Side-chain substitutions in a minibinder against a barstar domain-containing protein

The surface covered by the binder combined acidic and aromatic side chains on the target's helices with an adjoining loop bearing prolines and a tyrosine. The target was a barstar (barnase inhibitor) domain-containing protein from Pectobacteriaceae, possibly represented here by a single domain. The 82-residue binder faced it mainly through its second and third helices. All structures and binding outcomes described here were computed, and none was measured.

Target sequence: MSLHFFQADGFTGLVNRYKSHGYVTISAYFNQAKNIYDVFDEIKASLPLDPPLYSLCNFDAFSDSLFGGLDSLGEHKICVFLVDLKNALKNDDENYSVILDILSDNVSYLKTEGRQVFFFIS

Starting binder sequence: SLEKRIKKAQKEVEEYLEKNVKSQLTDEQFEKVVGPAKKIVRRLIVLLGRKGKLPADFEDLKAYVFKKLLNALPDWIRAALN

Backbone model:
């Protein structure tokens, strides 16, 4: 299972553990996000996206650009930490569920390309 | 076969882009749209197949692929122009 849920106060320990095992780590912080548009602002700022995103909130473009960004890193072992994402969208289950589906689809497809990607979500 | 259906869908997408997008771009910019588009088509179809949701009819598969492609295409064109 490549989507993992964690408590935000355990973040530093998890990052250090996976770095020590040779994982490239990427972190996005959603603690100031209050809605889906704030979430996309942080996604645009912190996640690998190729091409960049220009729209305010386009899930299909995000799905494609996240694949392109992760693929372009050229790394075999990647951990992406999405700190406070679940909390940021606690009142928006529909959009939260769409994001989780996008993450899962990317993990699944990249695995067939020989890439191991974990998403840690709090 | 799955590979045959993927290549047919990729050809349909490539022909669409040549007809409707190529004139707006340099050759180099066009390649920045076409290459990723073909990768996305393959990814979409493979994932549908794994989920047991691959349409039996090619026209239904094509409709699904084009819906997803056209929704994302404005961002792809904008990125290619920058």
């Amino acid at each position: 299972m490549s989507l993992h849920f964690f408590q935000a106060d355990g973040f530093t320990g998890l990052v250090n553990r996976y770095k020590s095992h040779g994982y490239v780590t990427i972190s996005a912080y959603f603690n100031q996000a209050k809605n889906i548009y704030d979430v996309f602002d942080e996604i645009k700022a912190s996640l690998p996206l190729d091409p960049p995103l220009y729209s305010l909130c386009n899930f299909d473009a995000f799905s494609d650009s996240l694949f392109g960004g992760l693929d372009s890193l050229g790394e075999h072992k990647i951990c992406v930490f999405l700190v406070d994402l679940k909390n940021a969208l606690k009142n928006d289950d529909e959009n939260y569920s769409v994001i989780l589906d996008i993450l899962s689809d990317n993990v699944s497809y990249l695995k067939t390309e020989g890439r191991q990607v974990f998403f840690f979500i709090s | 076969s799955l590979e045959k259906r993927i290549k047919k869908a990729q050809k349909e997408v490539e022909e669409y882009l040549e007809k409707n997008v190529k004139s707006q771009l340099t050759d180099e910019q066009f390649e920045k749209v076409v290459g990723p588009a073909k990768k996305i088509v393959r990814r979409l179809i493979v994932l549908l197949g794994r989920k047991g949701k691959l349409p039996a009819d090619f026209e239904d598969l094509k409709a699904y692929v084009f819906k997803k492609l056209l929704n994302a295409l404005p961002d792809w064109i904008r990125a290619a122009l920058n």

In each round, substitutions were made in the incumbent, the best design up to that point, and the variant was compared with it. Substitutions always refer to the binder.

(1) The N82Q substitution was predicted to spare affinity for the target. N82, the binder's last residue, lay in a loop and hydrogen-bonded to target Y54. The longer glutamine rested against that tyrosine instead, and binder A79 lost touch with target P51. Neither contact appeared decisive, and the starting design remained the incumbent.

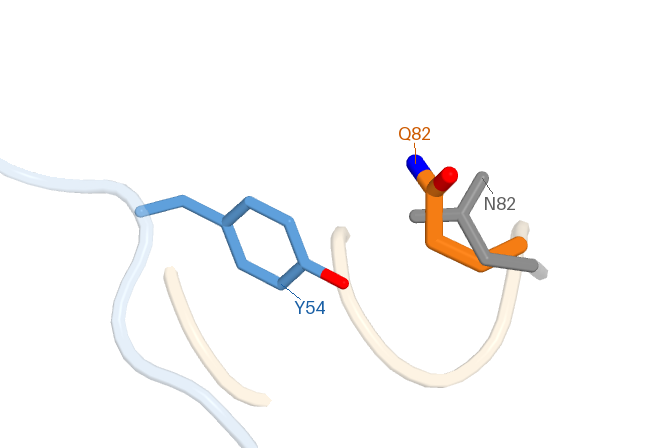
N82Q near target Y54, with the old side chain in gray, the new one in orange and target residues in blue. Here and below, any dashes link polar atoms that lie close in one sampled model; the description keeps to bonds found in a majority of the models.

(2) When introduced into this binder, R50L impaired predicted binding. R50, in helix 2, had hydrogen-bonded to target S108 and T112 and lain against the threonine. Leucine offers nothing to these hydroxyl groups, which may have made it a poor neighbor, although the variant could not be placed reliably on the target. It was discarded.

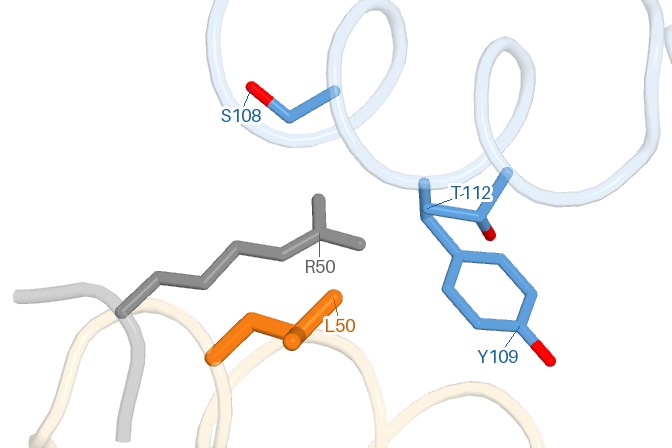
R50L with target S108, Y109 and T112.

(3) The R43P variant was predicted to engage the target less strongly than the incumbent did. From helix 2, R43 had formed a salt bridge with target D64, hydrogen-bonded to S63 and leaned on the rings of F67 and Y109. Proline lacks both the charge and the reach for this, and may also have distorted the helix. No dependable complex emerged, and the substitution was dropped.

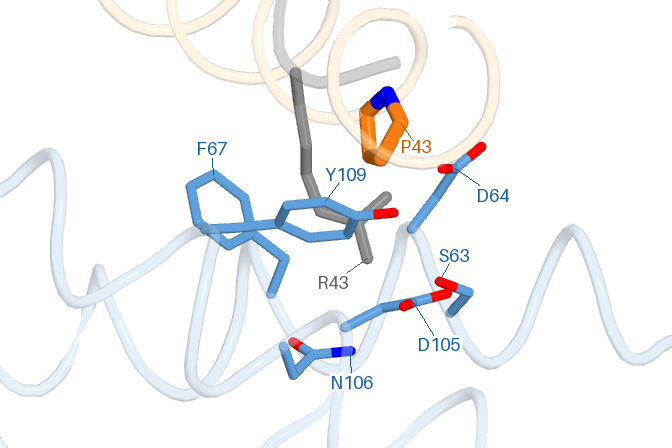
R43P with nearby target residues, including S63, D64, F67 and Y109.

(4) For N71L with W76M, the predicted affinity was compromised. Both positions lay in helix 3. N71 had hydrogen-bonded to target D60 and, through a backbone contact, to N58, while W76 had covered target P51 and D64. Leucine removed an amide suited to aspartate, and methionine removed a broad ring. Either could have been responsible, and the binding geometry was uncertain. Neither was kept.

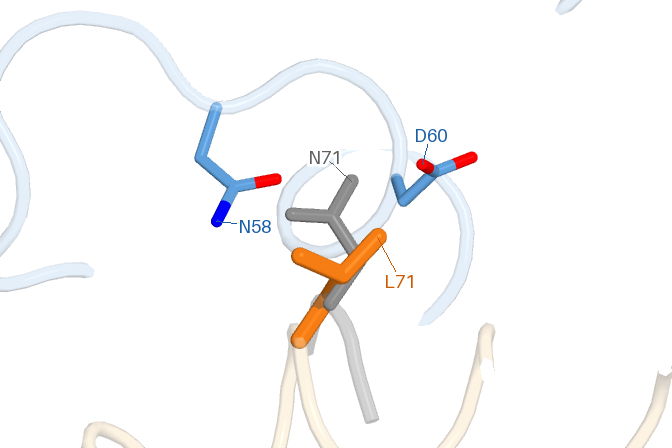
N71L with target N58 and D60.

(5) With L47H in place, the binder was expected to hold the target more loosely. L47, in helix 2, had nestled against target D105 and Y109. A rigid, more polar imidazole probably suited the tyrosine surface less well than leucine did, but no trustworthy model of the complex was available to show this. Leucine was retained.

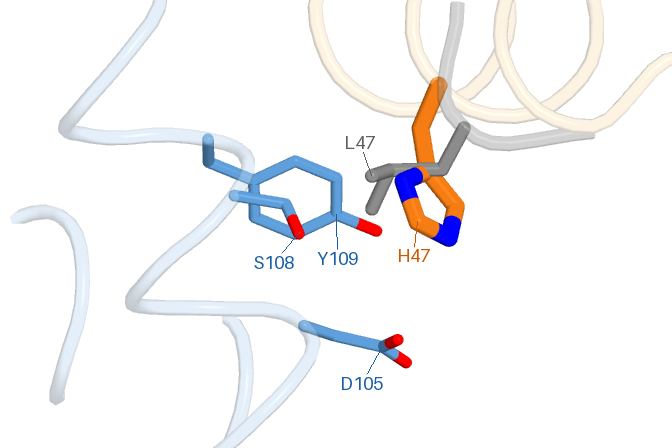
L47H with target D105, S108 and Y109.

(6) The K51L and N71D substitutions together compromised predicted affinity. K51, in helix 2, had formed a salt bridge with target D105, which leucine cannot do. At position 71, aspartate replaced a hydrogen-bond donor with a negative charge likely to repel target D60. Both changes plausibly worked against an acidic surface, but their effects were not separable and the variant's placement was unresolved. The pair was rejected.

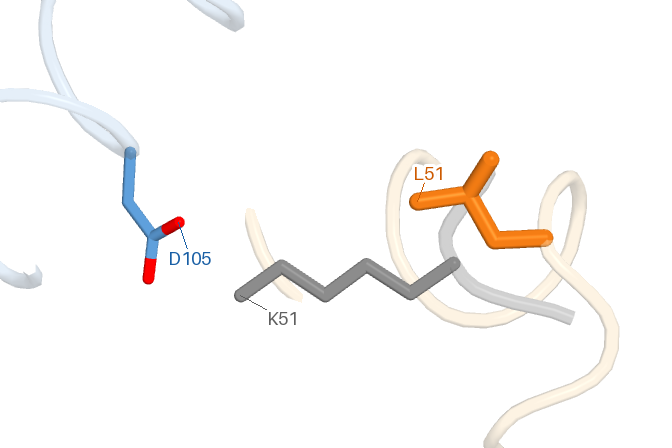
K51L with target D105, the variant overlaid on the earlier design's pose.

(7) Introducing A72V greatly improved predicted binding. A72, in helix 3, had touched only target A61, whereas valine reached D60 as well. Binder W76 also gained a hydrogen bond to target D64. Meanwhile, binder D75 lost its contacts with target S55 and A61, and binder A79 parted from P51. The branched side chain probably filled space that alanine had left empty, although the contacts alone hardly explained so large a gain. This variant became the incumbent.

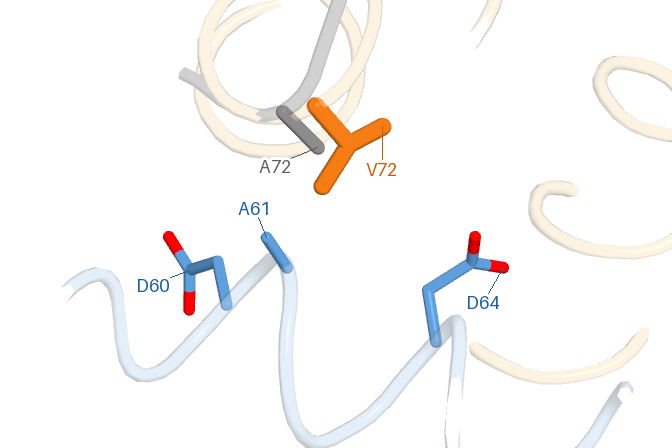
A72V with target D60, A61 and D64.

(8) The variant carrying L47K and N82M was predicted to engage the target far less strongly than the incumbent did. L47 had still been seated against target D105 and Y109, whereas N82 now only grazed Y54. Loss of the leucine was therefore the likelier cause, even though lysine might in principle have paired with D105. The substitutions were not tested separately, and the modelled complex was unreliable. Both were discarded.

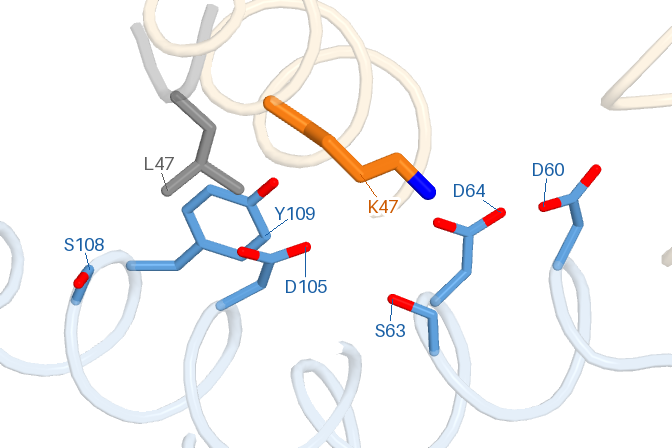
L47K with surrounding target residues, including D105, S108 and Y109.

(9) For R43E, the predicted affinity was severely compromised. The arginine had kept its salt bridge to target D64 and its contacts with F67 and Y109. Glutamate reversed the charge, presumably turning attraction to D64 into repulsion, and no credible binding arrangement was found. Because glutamate is well tolerated in helices, this result pointed to the side-chain chemistry more directly than proline had. The incumbent was unchanged.

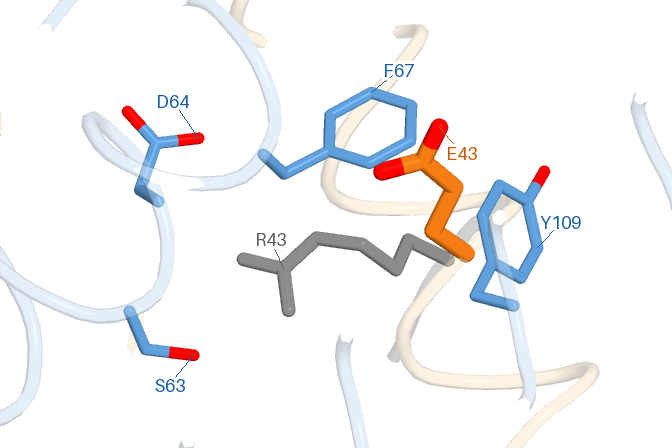
R43E with target S63, D64, F67 and Y109, the variant overlaid on the earlier design's pose.

(10) With L47H and R50Q in place, the binder was expected to bind much more loosely. These helix 2 substitutions removed the leucine lying against target D105 and Y109 and shortened the side chain that had reached S108 and T112. The variant's position on the target remained in doubt. Since L47H had already been unfavorable alone, the loss could not be assigned to glutamine. Neither was carried forward.

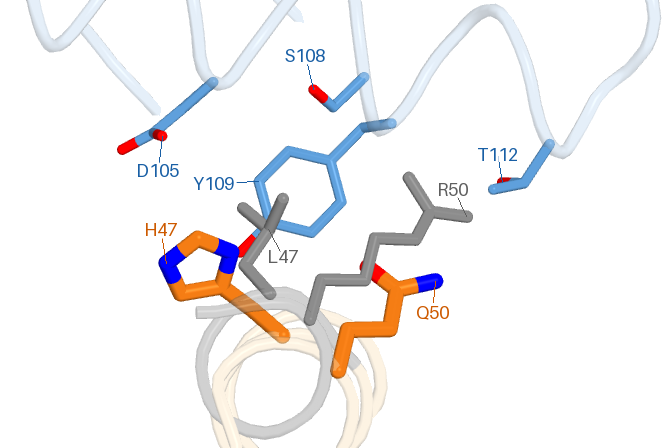
L47H and R50Q with target D105, S108, Y109 and T112.

(11) The W76R and R78I substitutions together boosted predicted affinity. In helix 3, R76 preserved the tryptophan's contact with target P51 and replaced its hydrogen bond to D64 with a salt bridge. I78 lay against target Y54, as the arginine had, and binder V72 shifted its contact from target A61 to D64. Charge pairing with the aspartate and a nonpolar partner for the tyrosine were both plausible benefits, but neither was isolated. Both entered the incumbent.

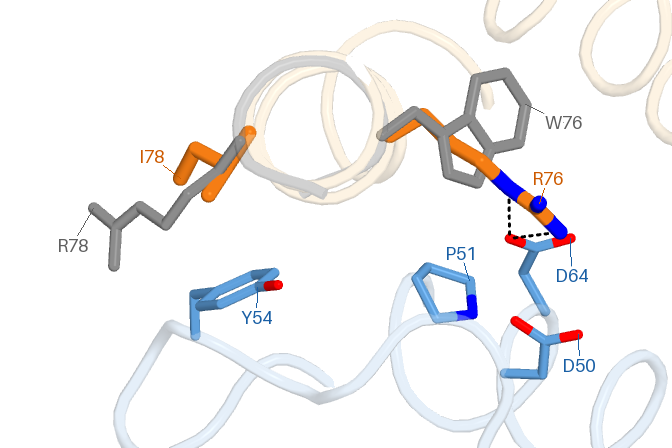
W76R and R78I with target D50, P51, Y54 and D64.

(12) When introduced together, I40K and R43Q impaired predicted binding. In helix 2, K40 maintained the isoleucine's contact with target D64 and added a salt bridge to it. Q43 still met target F67 and Y109 but could not supply the arginine's salt bridge to D64. Binder K39 also paired with target D71. The new ion pairs apparently did not make up for losing R43, though a cost from replacing I40 could not be excluded. The pair was set aside.

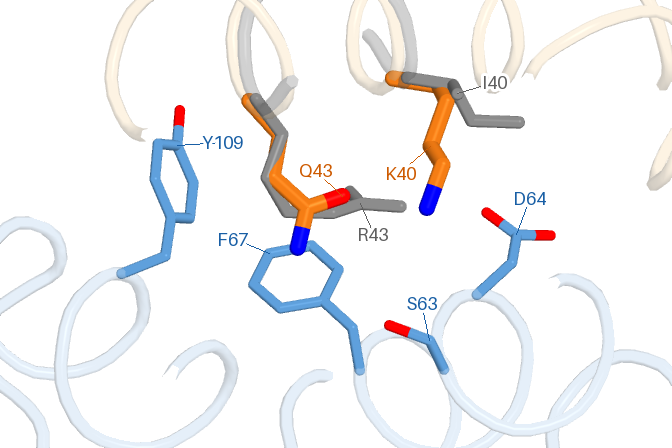
I40K and R43Q with target S63, D64, F67 and Y109.

(13) The D75N variant was predicted to engage the target more strongly than the incumbent did. D75, in helix 3, had merely rested against target Y54. Asparagine hydrogen-bonded to the backbone of target P52 and Y54 and fitted against L53, Y54 and A61. Unlike a carboxylate, its amide can donate hydrogen bonds, which probably suited this loop, and removing a negative charge may also have helped. Binder A79 regained target P51, and binder N82 its hydrogen bond to Y54. Binder R50 lost its bond to the target S108 backbone, and binder K68 fitted less closely against target D60. D75N was adopted.

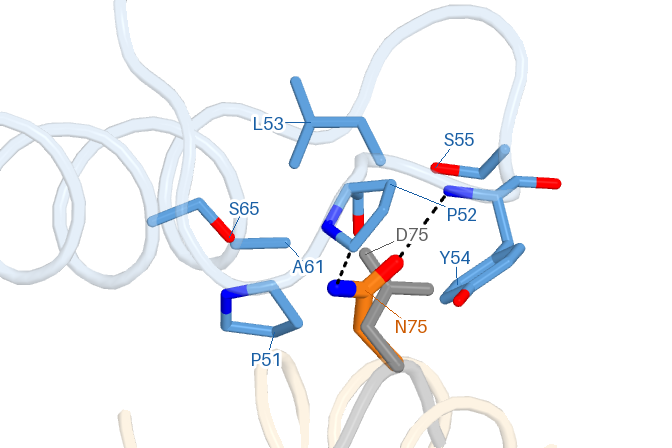
D75N with nearby target residues, including P52, L53, Y54 and A61.

(14) For V46L with A79R, the predicted affinity was compromised. L46, in helix 2, contacted target Y109 as valine had. R79, in helix 3, stayed against target P51 and added a salt bridge to D50, while binder K68 settled back against target D60. However, binder N75 lost contact with target L53, and binder N82 no longer hydrogen-bonded to Y54. The larger side chains may have disturbed the fit along the loop, but neither could be singled out. Both were rejected.

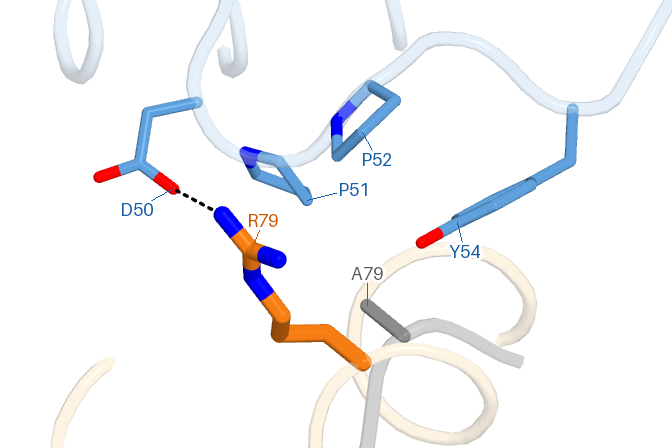
A79R with target D50, P51, P52 and Y54.

(15) With R50N in place, the binder was expected to bind about as before. R50 had hydrogen-bonded to target S108 and lain against T112, whereas the shorter asparagine scarcely reached either. Those contacts thus seemed dispensable in this background. The earlier loss with leucine may have reflected its nonpolar character, or a greater reliance on R50 in the starting design. The incumbent kept its arginine.

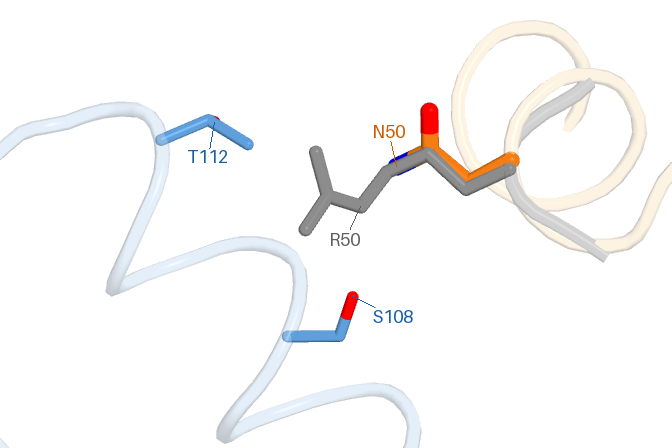
R50N with target S108 and T112.

(16) The K68Y and R76M substitutions together greatly compromised predicted affinity. In helix 3, K68 had formed a salt bridge with target D60, and R76 had paired with D64 while covering P51. Neutralizing both positions probably left these aspartates poorly complemented, although the individual costs were unknown and the complex could not be modelled with confidence. Neither substitution was retained.

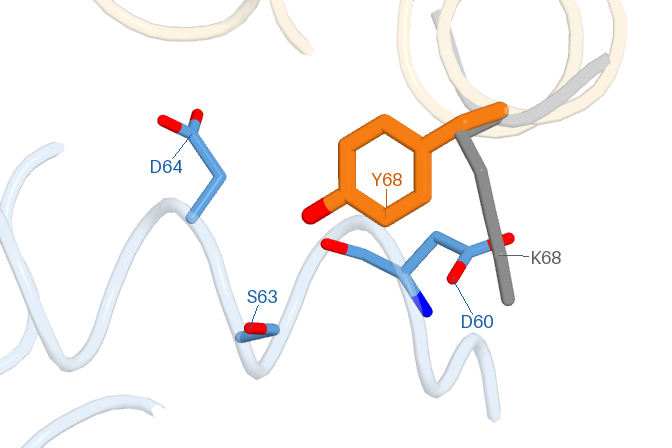
K68Y with target D60, S63 and D64, the variant overlaid on the earlier design's pose.

The best design overall came from round 13 and carried A72V, D75N, W76R and R78I, all in helix 3. Its interface was modelled with confidence, and it was predicted to bind far better than the starting design.

Final binder sequence: SLEKRIKKAQKEVEEYLEKNVKSQLTDEQFEKVVGPAKKIVRRLIVLLGRKGKLPADFEDLKAYVFKKLLNVLPNRIIAALN

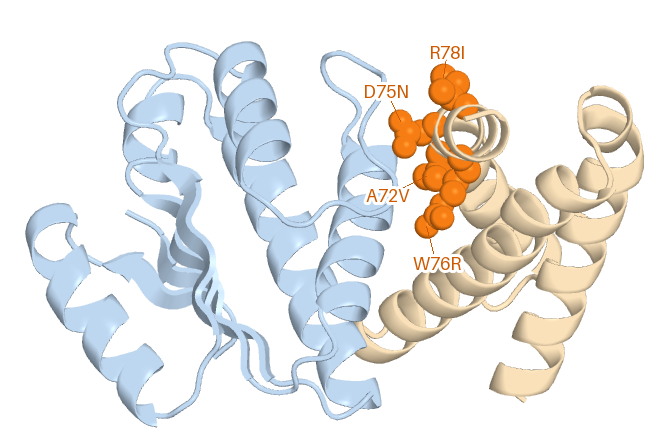
The final complex, with the target in pale blue, the binder in pale orange and side chains differing from the start as orange spheres.

Overall, the predictions favored positive charge and hydrogen-bond donors opposite the target's aspartates. Binder R43, spanning target D64, F67 and Y109, had the clearest support. Binder R76 at target D64, K68 and N71 at D60, and K51 at D105 fitted the same pattern, though they were changed only in pairs. Aliphatic side chains were favored at binder position 47, with leucine against target Y109, and at 72, with valine against D60 and D64. Along the target loop, the predictions preferred a neutral amide at binder position 75 and accommodated isoleucine at 78. Positions 50 and 82 tolerated other polar residues. They argued against proline or negative charge at 43, histidine at 47, leucine at 50 and stripping away the aspartates' partners, and an added salt bridge was no assurance of tighter predicted binding.